# Reading an antibody interface on a SAF domain

How can an antibody cover greasy side chains while satisfying the charges and backbone groups beside them? That is the problem posed by this site on a SAF domain-containing protein from Actinoplanes lutulentus, where short strands and loops mix all three.

Target sequence: MVGVPVRLADPTALTLVRAGQRVDLLHPGDPGTAVASNALVLEVSGKGDPTTGGLLLALRPDEAERAVAAADQGFAILIRPG

Starting antibody Fv: VH: EVQLVESGGGLIQPGGSLRLSCAASGLTLSSYDMSWVRQAPGKGLEWVSVIMGPRFTNYADSVKGRFTISRDNSKNTLYLQMNSLRAEDTAVYYCARQYGGFDSWGQGTLVTVSS VL: DIQMTQSPSSLSASVGDRVTITCQASQDIDDYLNWYQQKPGKAPKLLIYDADNLETGVPSRFSGSGSGTDFTFTISSLQPEDIATYYCQQDYDVTYTFGQGTRLEIK

In silico complex, binder last:
């Protein structure tokens, strides 16, 4: 596992996710292609300013490499049921 | 070549404190998640603590409140501060890099907690 | 915490044998399971990550399979240098629980 900070394309989604939940990390322009699947949310940040907020995710190494290499448009997430 | 070298182990009385160090070369510690893993003599492996990203930490229940993981990026060194030591903390302590699994390990340092 | 139970606790086999070790998680951990080899007096060595991916430099006689709660580690043809204790370990959550280990000996 690798801890990776990610920024969301829509920061209002940060109000819907909590530490301990699982998410898929998706490209905003290609929702059928996951950058990461079933990733553990370690932290949610962005209190008081949704434009600077983000997630700390636990990713597999290959997922982390894809997330770091991804376009600078921010990511979408799909919150997995508990 | 990645190398992790633990130090600071030794003999200590119950209730005492000890700080372990893990000096890294061939990698930048701040770029990786790092853990401490211990092994009591003749026993299995037990995960102790992790540091992930700039400030996320977690601990095994058996050490929570007594142990603190930290790193000093300027020295490329990981630490484990161990307080209120108990006999059951006697173990070889390894530092390990997380990249997938624990893919790089130090040689370990022995901590013995005994009267 | 997620508990990991290995079976058997110890095993004796001959050179050339197929060896199988199992690991059971107390809950569904998807494929977040790693396997390690530890030789006496040495640090553990990662062999397999994410249930079935061989770490770089690890001989192809080692393999893993499974998902969910039941996982299998296999040595297809046991070699003398494979004498070690083997551990499974989950990294599904940030508690990283190890199995109790399986000690492998040569007959």
């Amino acid at each position: 596992m690798v801890g990776v900070p990610v920024r969301l394309a829509d920061p209002t989604a940060l109000t819907l996710v909590r530490a301990g939940q699982r998410v898929d990390l998706l490209h905003p322009g290609d929702p059928g292609t996951a950058v990461a699947s079933n990733a553990l949310v370690l932290e949610v940040s962005g209190k008081g300013d949704p434009t600077t907020g983000g997630l700390l995710l636990a990713l597999r190494p290959d997922e982390a490499e894809r997330a770091v290499a991804a376009a600078d448009q921010g990511f979408a997430i799909l919150i997995r049921p508990g | 070549e990645v190398q992790l070298v633990e130090s600071g182990g030794g003999l200590i009385q119950p209730g005492g404190s000890l700080r372990l160090s893990c000096a890294a070369s061939g990698l930048t510690l701040s770029s990786y998640d790092m853990s401490w893993v211990r092994q009591a003599p003749g026993k299995g492996l037990e995960w102790v603590s992790v540091i992930m990203g700039p400030r996320f930490t977690n601990y095994a229940d058996s050490v929570k409140g007594r142990f603190t993981i930290s790193r000093d990026n300027s020295k490329n060194t990981l630490y484990l501060q161990m307080n209120s030591l108990r006999a059951e903390d006697t173990a070889v302590y390894y530092c390990a890099r997380q990249y997938g699994g624990f893919d790089s390990w130090g040689q370990g340092t022995l901590v013995t907690v005994s009267s | 915490d997620i508990q990991m139970t290995q079976s058997p606790s110890s095993l004796s086999a001959s050179v050339g044998d197929r060896v199988t070790i199992t690991c059971q998680a107390s809950q569904d951990i998807d494929d977040y399971l790693n396997w390690y080899q530890q030789k006496p007096g040495k640090a553990p060595k990662l062999l397999i990550y994410d249930a079935d991916n061989l770490e770089t430099g690890v001989p192809s006689r080692f393999s893993g399979s499974g998902s969910g709660t039941d996982f299998t580690f296999t040595i297809s043809s046991l070699q003398p240098e494979d004498i070690a204790t083997y551990y499974c370990q989950q990294d599904y959550d940030v508690t990283y629980t190890f199995g109790q280990g399986t000690r492998l000996e040569i007959k």

All structures here are computed, so read every effect on binding as a prediction, not a measurement. H: and L: mark the antibody's heavy and light chains, each numbered sequentially; unprefixed residues belong to the target. Each variant is built on, and compared with, the best design so far, called the incumbent.

## The light-chain loops and CDR-H3

What's the binding verdict on L:Asp30→Glu with L:Tyr92→Asp?

Prediction: unfavorable, with weaker binding. In the incumbent, L:Asp30 in CDR-L1 hydrogen-bonds to Asn38 and forms a salt bridge with Arg60, while L:Tyr92 in CDR-L3 lies against Arg22 and bonds to it through its backbone. The variant has no reliable pose, so its contacts are unknown. Lengthening the acid or removing the ring could each spoil the fit.

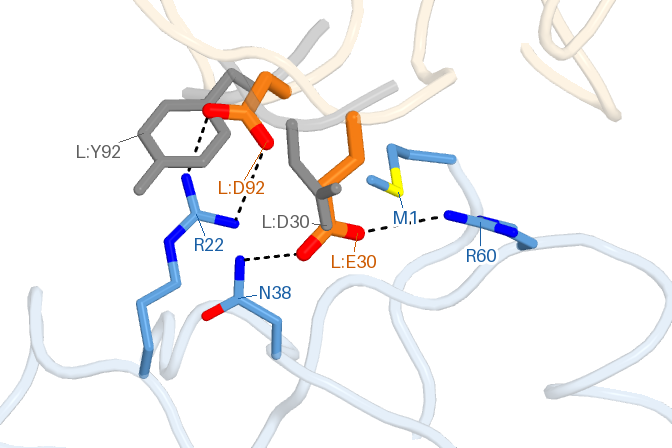
L:Tyr92→Asp and L:Asp30→Glu with Met1, Arg22, Asn38 and Arg60, showing old side chains in gray, new ones in orange and target residues in blue. Dashes in these pictures mark polar contacts in a single prediction; some don't hold up in repeat predictions, and the text doesn't count them.

Gain, loss or no change from H:Leu29→Ile with H:Gln98→Val?

Prediction: a large gain, making this the incumbent. Neither residue at H:29 in CDR-H1 holds a target contact, and both at H:98 in CDR-H3 only graze Met1. Elsewhere, L:Tyr49 now meets Pro61 and L:Asp91 hydrogen-bonds to the Met1 backbone, although L:Asp50 nears the like-charged Asp62, H:Asp33 leaves Val2 and L:Tyr32 leaves Met1. The benefit is probably indirect, perhaps through loop shape, and belongs to the pair.

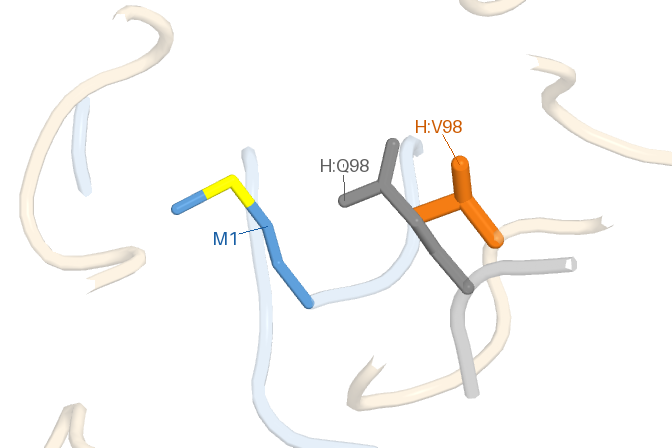
H:Gln98→Val beside Met1.

Which way do H:Val98→Asn and L:Tyr96→Asn shift affinity?

Prediction: downward; affinity likely drops. H:Asn98 gains a hydrogen bond to the Met1 backbone, but H:Gly100 loses its own. H:Met52 also leaves Met1, as does position L:96 in CDR-L3. Small polar side chains may make poor surroundings for a methionine.

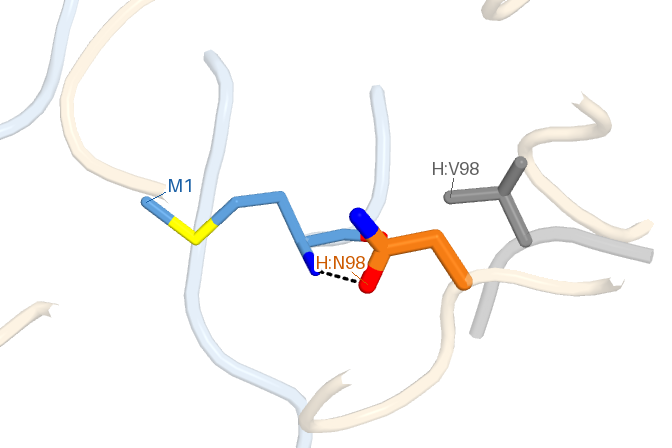
H:Val98→Asn beside Met1.

Does H:Gly100→Arg with L:Asp30→Thr weaken binding?

Prediction: yes, it does. H:Arg100 reaches Pro61, but the glycine's backbone bond to Met1 passes to H:Tyr99, which loses its bond to Glu65. L:Thr30 merely brushes Asn38 and Arg60 and cannot form a salt bridge. Either a displaced CDR-H3 or the missing charge could be responsible.

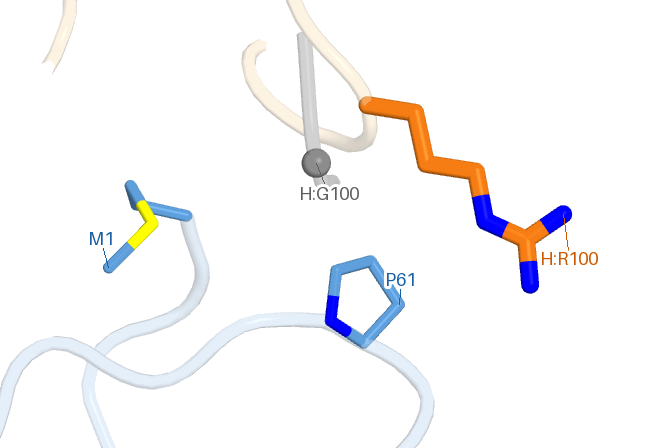
H:Gly100→Arg with Met1 and Pro61.

## Around Arg60

What's the verdict on L:Asp30→Arg with L:Asp50→Glu?

Prediction: strongly unfavorable, with much weaker binding and no dependable pose. Arginine puts a positive charge where L:Asp30 paired with Arg60. L:Asp50 in CDR-L2 rested against Arg60, and a longer acid might approach Asp62 more closely. Repulsion is plausible at both positions.

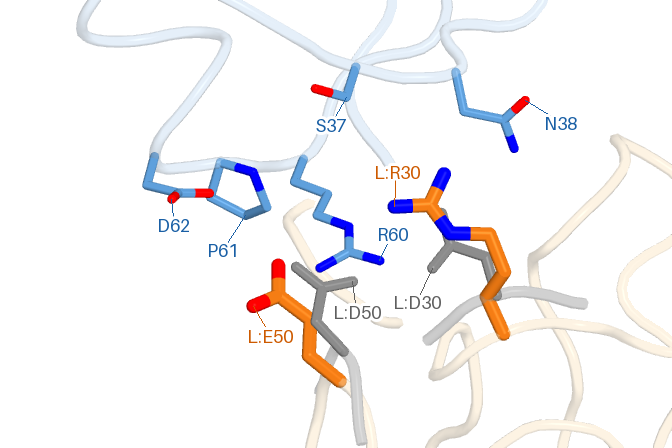
L:Asp30→Arg and L:Asp50→Glu with Asn38, Arg60 and Asp62.

Gain, loss or no change from L:Asp31→Glu with L:Asp50→Trp?

Prediction: a large loss. L:Asp31 also forms a salt bridge with Arg60 in the incumbent. Glutamate keeps the charge but extends its reach, while tryptophan replaces a small acid with a bulky ring. No trustworthy pose emerges, so crowding around Arg60 is only a guess.

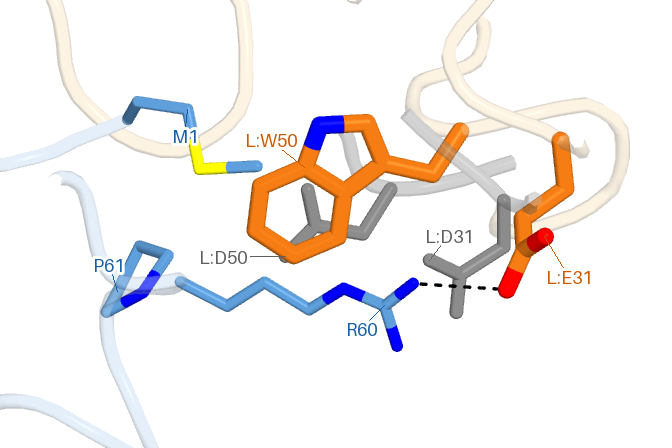
L:Asp31→Glu and L:Asp50→Trp with Met1, Arg60 and Pro61.

## CDR-L3 and Met1

In which direction does L:Tyr96→Phe move affinity?

Prediction: upward; affinity likely rises, and this becomes the incumbent. Tyrosine only skims Met1, whereas phenylalanine packs against it. This lone mutation removes just a hydroxyl, suggesting that a wholly nonpolar ring settles better against the methionine.

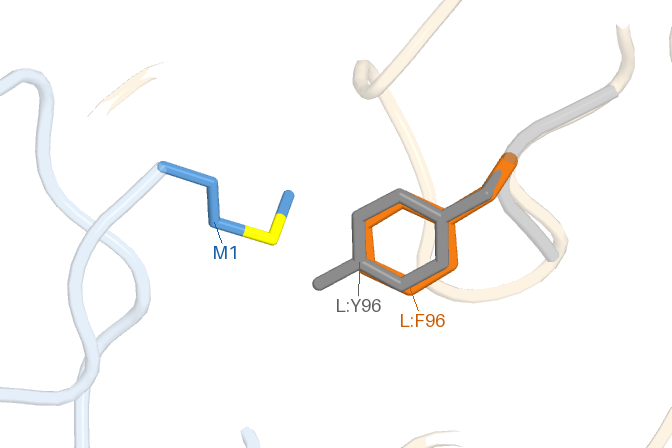
L:Tyr96→Phe beside Met1.

Does L:Asp93→Tyr with L:Phe96→Tyr weaken binding?

Prediction: yes, greatly. L:Asp93 sits at the fringe of Met1, Arg22 and Leu40. Its replacement packs against Leu40, but restoring the hydroxyl at L:96 loses that ring's contact with Met1. The reversal probably explains part of the decline; removing an acid near Arg22 may add to it.

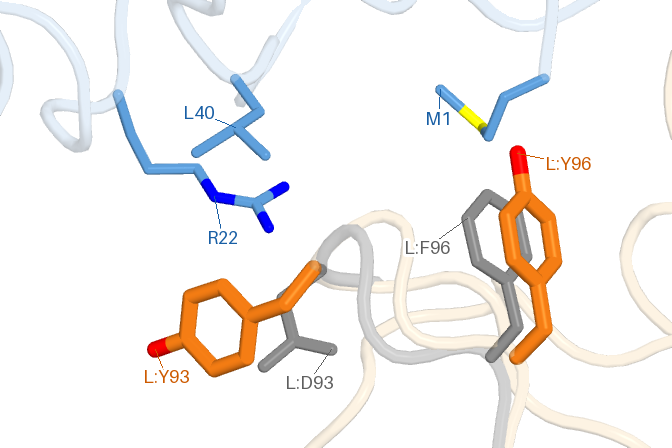
L:Asp93→Tyr and L:Phe96→Tyr with Met1, Arg22 and Leu40.

## CDR-H2 and the Leu42 strand

What's the binding verdict on H:Phe56→His with L:Tyr92→His?

Prediction: strongly unfavorable, with much weaker binding. H:His56 keeps the phenylalanine's contact with Leu42 and adds packing and a hydrogen bond with Glu43. L:His92 retains the tyrosine's contacts with Arg22 and adds a hydrogen bond. These contacts do not explain the result, though burying more polar rings may cost more than the new bonds repay.

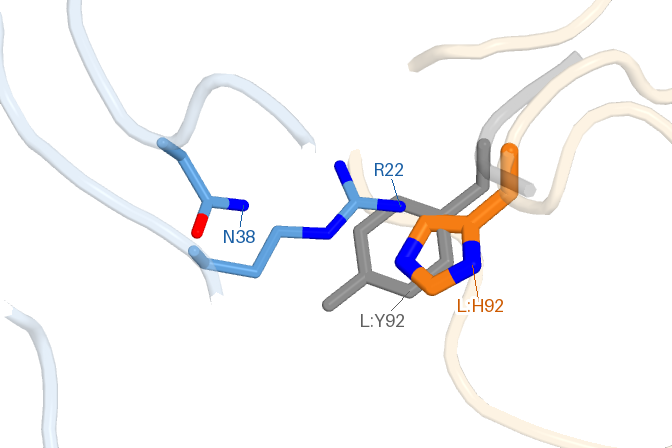
L:Tyr92→His with Arg22 and Asn38.

Gain, loss or no change from H:Phe56→Asn with H:Gly101→Ala?

Prediction: a large loss. H:Asn56 trades packing on Leu42 for a bond to its backbone and contact with Leu56. Position H:101 in CDR-H3 stays marginal to Met1, yet the light chain loses contacts with Asn38, Arg60 and Pro61. Poorer cover for Leu42, or an added methyl nudging the loops, could account for it.

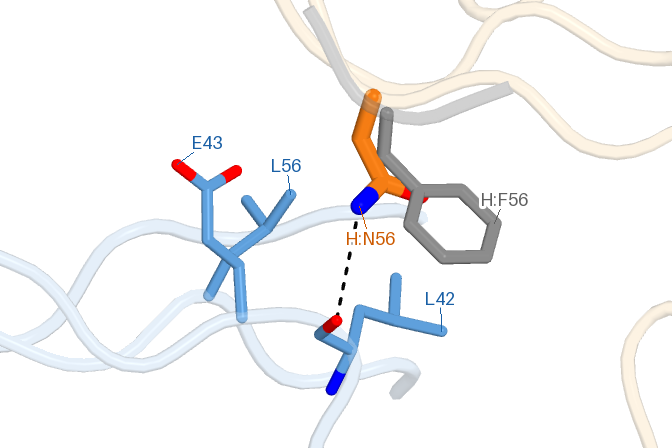
H:Phe56→Asn with Leu42, Glu43 and Leu56.

Which way do H:Phe56→Tyr and L:Asp91→His shift affinity?

Prediction: steeply downward. H:Tyr56 still rests on Leu42. L:His91 in CDR-L3 still touches Met1 but lacks the aspartate's hydrogen bond to its backbone, and L:Tyr49 leaves Pro61. The lost bond is a reasonable suspect, although the extra hydroxyl cannot be cleared.

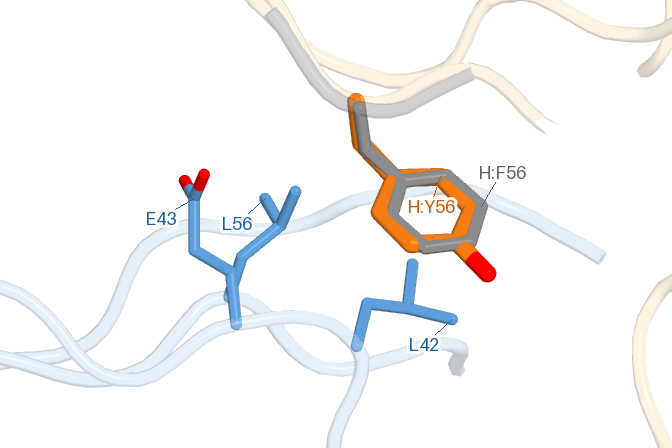
H:Phe56→Tyr with Leu42, Glu43 and Leu56.

## The loops surrounding Met1 and Pro61

Does L:Tyr32→Thr with L:Val94→Tyr weaken binding?

Prediction: yes, greatly, and the pose becomes uncertain. L:Tyr32 in CDR-L1 lies against Arg60 while bonding to the Asn38 backbone, a span probably beyond threonine. L:Val94 in CDR-L3 packs against Met1, where a tyrosine may not fit.

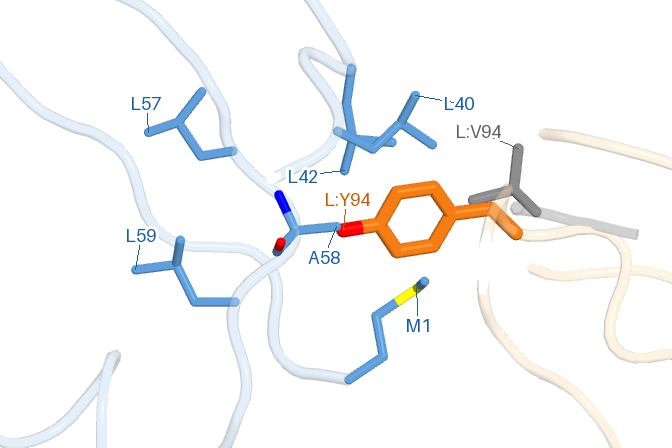
L:Val94→Tyr laid onto the earlier design's pose, with Met1, Leu40 and Leu42.

What's the verdict on H:Arg55→Tyr with H:Gly100→Lys?

Prediction: unfavorable, with weaker binding. H:Arg55 in CDR-H2 by now only brushes Glu43, and tyrosine makes no lasting contact. H:Lys100 behaves like the earlier arginine: it reaches Pro61, the Met1 backbone bond moves to H:Tyr99, and the bonds from H:Tyr99 to Glu65 and L:Tyr32 to Asn38 disappear. The repetition suggests that a long, positive side chain here unsettles the interface.

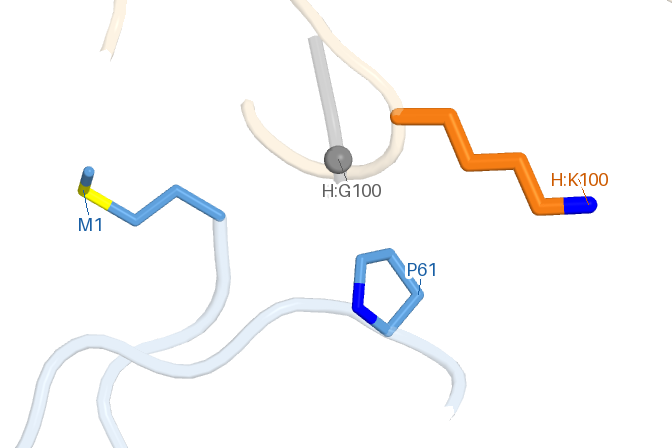
H:Gly100→Lys with Met1 and Pro61.

Gain, loss or no change from H:Val98→Pro with L:Asp50→Pro?

Prediction: a loss. H:Pro98 makes a backbone bond with Met1 while H:Gly100 loses one. L:Pro50 largely withdraws from Arg60, and L:Asp30 and L:Tyr32 both lose their bonds to Asn38. Proline restricts the backbone and may hold these loops in less suitable shapes.

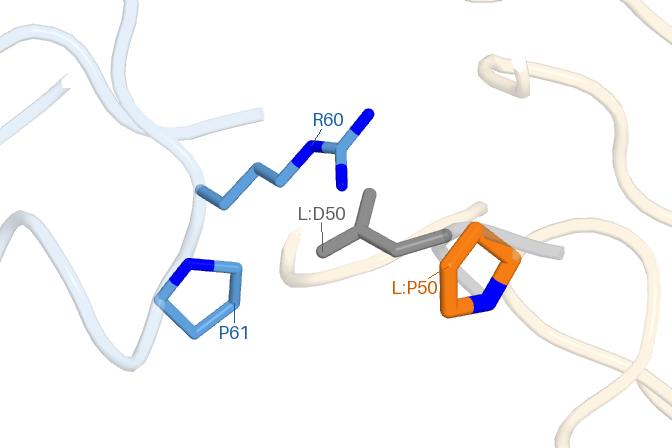
L:Asp50→Pro with Arg60 and Pro61.

In which direction do H:Tyr32→Ser and L:Thr95→Pro move affinity?

Prediction: upward; affinity likely rises, and this becomes the incumbent. Neither H:32 in CDR-H1 nor L:95 in CDR-L3 holds a target contact before or after. H:Phe56 adds packing against Leu56 and L:Asp50 is no longer close to Asp62, although H:Tyr99 loses its bond to Glu65. Proline may steady CDR-L3, but the two mutations' contributions cannot be separated.

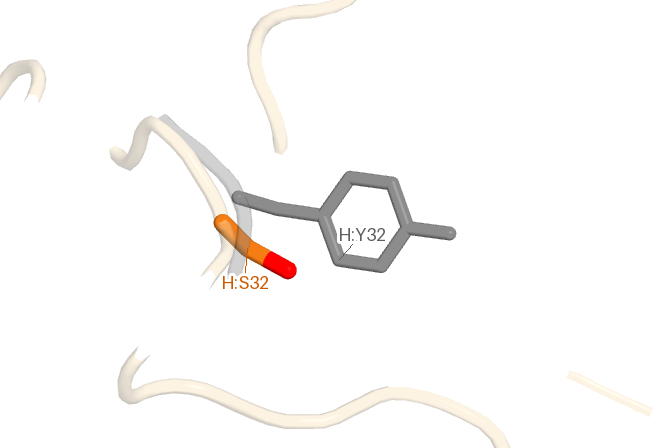
H:Tyr32→Ser, with no target residue close enough to draw.

## What the target asks of a binder

The last incumbent is the best design overall. It carries H:Leu29→Ile, H:Tyr32→Ser, H:Gln98→Val, L:Thr95→Pro and L:Tyr96→Phe, has a confidently modeled interface, and is predicted to bind far better than the start.

Final sequence: VH: EVQLVESGGGLIQPGGSLRLSCAASGLTISSSDMSWVRQAPGKGLEWVSVIMGPRFTNYADSVKGRFTISRDNSKNTLYLQMNSLRAEDTAVYYCARVYGGFDSWGQGTLVTVSS VL: DIQMTQSPSSLSASVGDRVTITCQASQDIDDYLNWYQQKPGKAPKLLIYDADNLETGVPSRFSGSGSGTDFTFTISSLQPEDIATYYCQQDYDVPFTFGQGTRLEIK

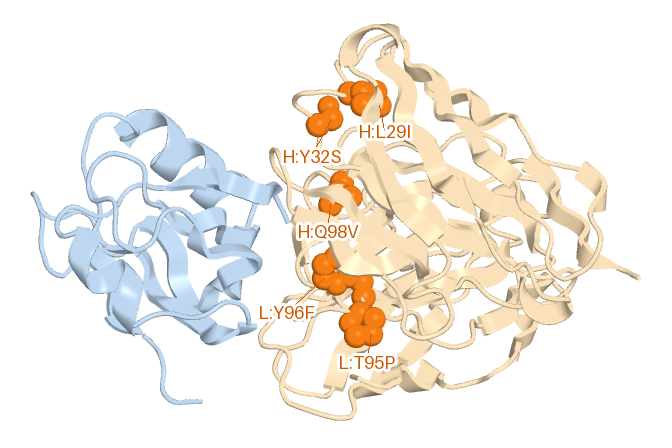
The final complex, with the target pale blue, the binder pale orange and side chains that differ from the start as orange spheres.

The predictions favor nonpolar cover for Met1 from L:Phe96 and H:Met52, with its backbone bonded by L:Asp91 and a glycine at H:100. Nearby, H:Asp33 bonds to the Gly3 backbone. Phenylalanine at H:56 suits Leu42 and Leu56, while H:Tyr99 covers Val2 and joins L:Tyr49 against Pro61.

Around Arg60, they favor short acids at L:30, L:31 and L:50, with a tyrosine at L:32 reaching Asn38. Another tyrosine, at L:92, suits Arg22. Residues with little or no target contact also merit attention, plausibly because they shape the loops.

The predictions discourage more polar replacements at H:56 and L:96, long positive side chains at H:100, and changes of charge or size around Arg60, even when new contacts appear. Most of these warnings come from paired mutations; only the preference for phenylalanine over tyrosine at L:96 is tested alone.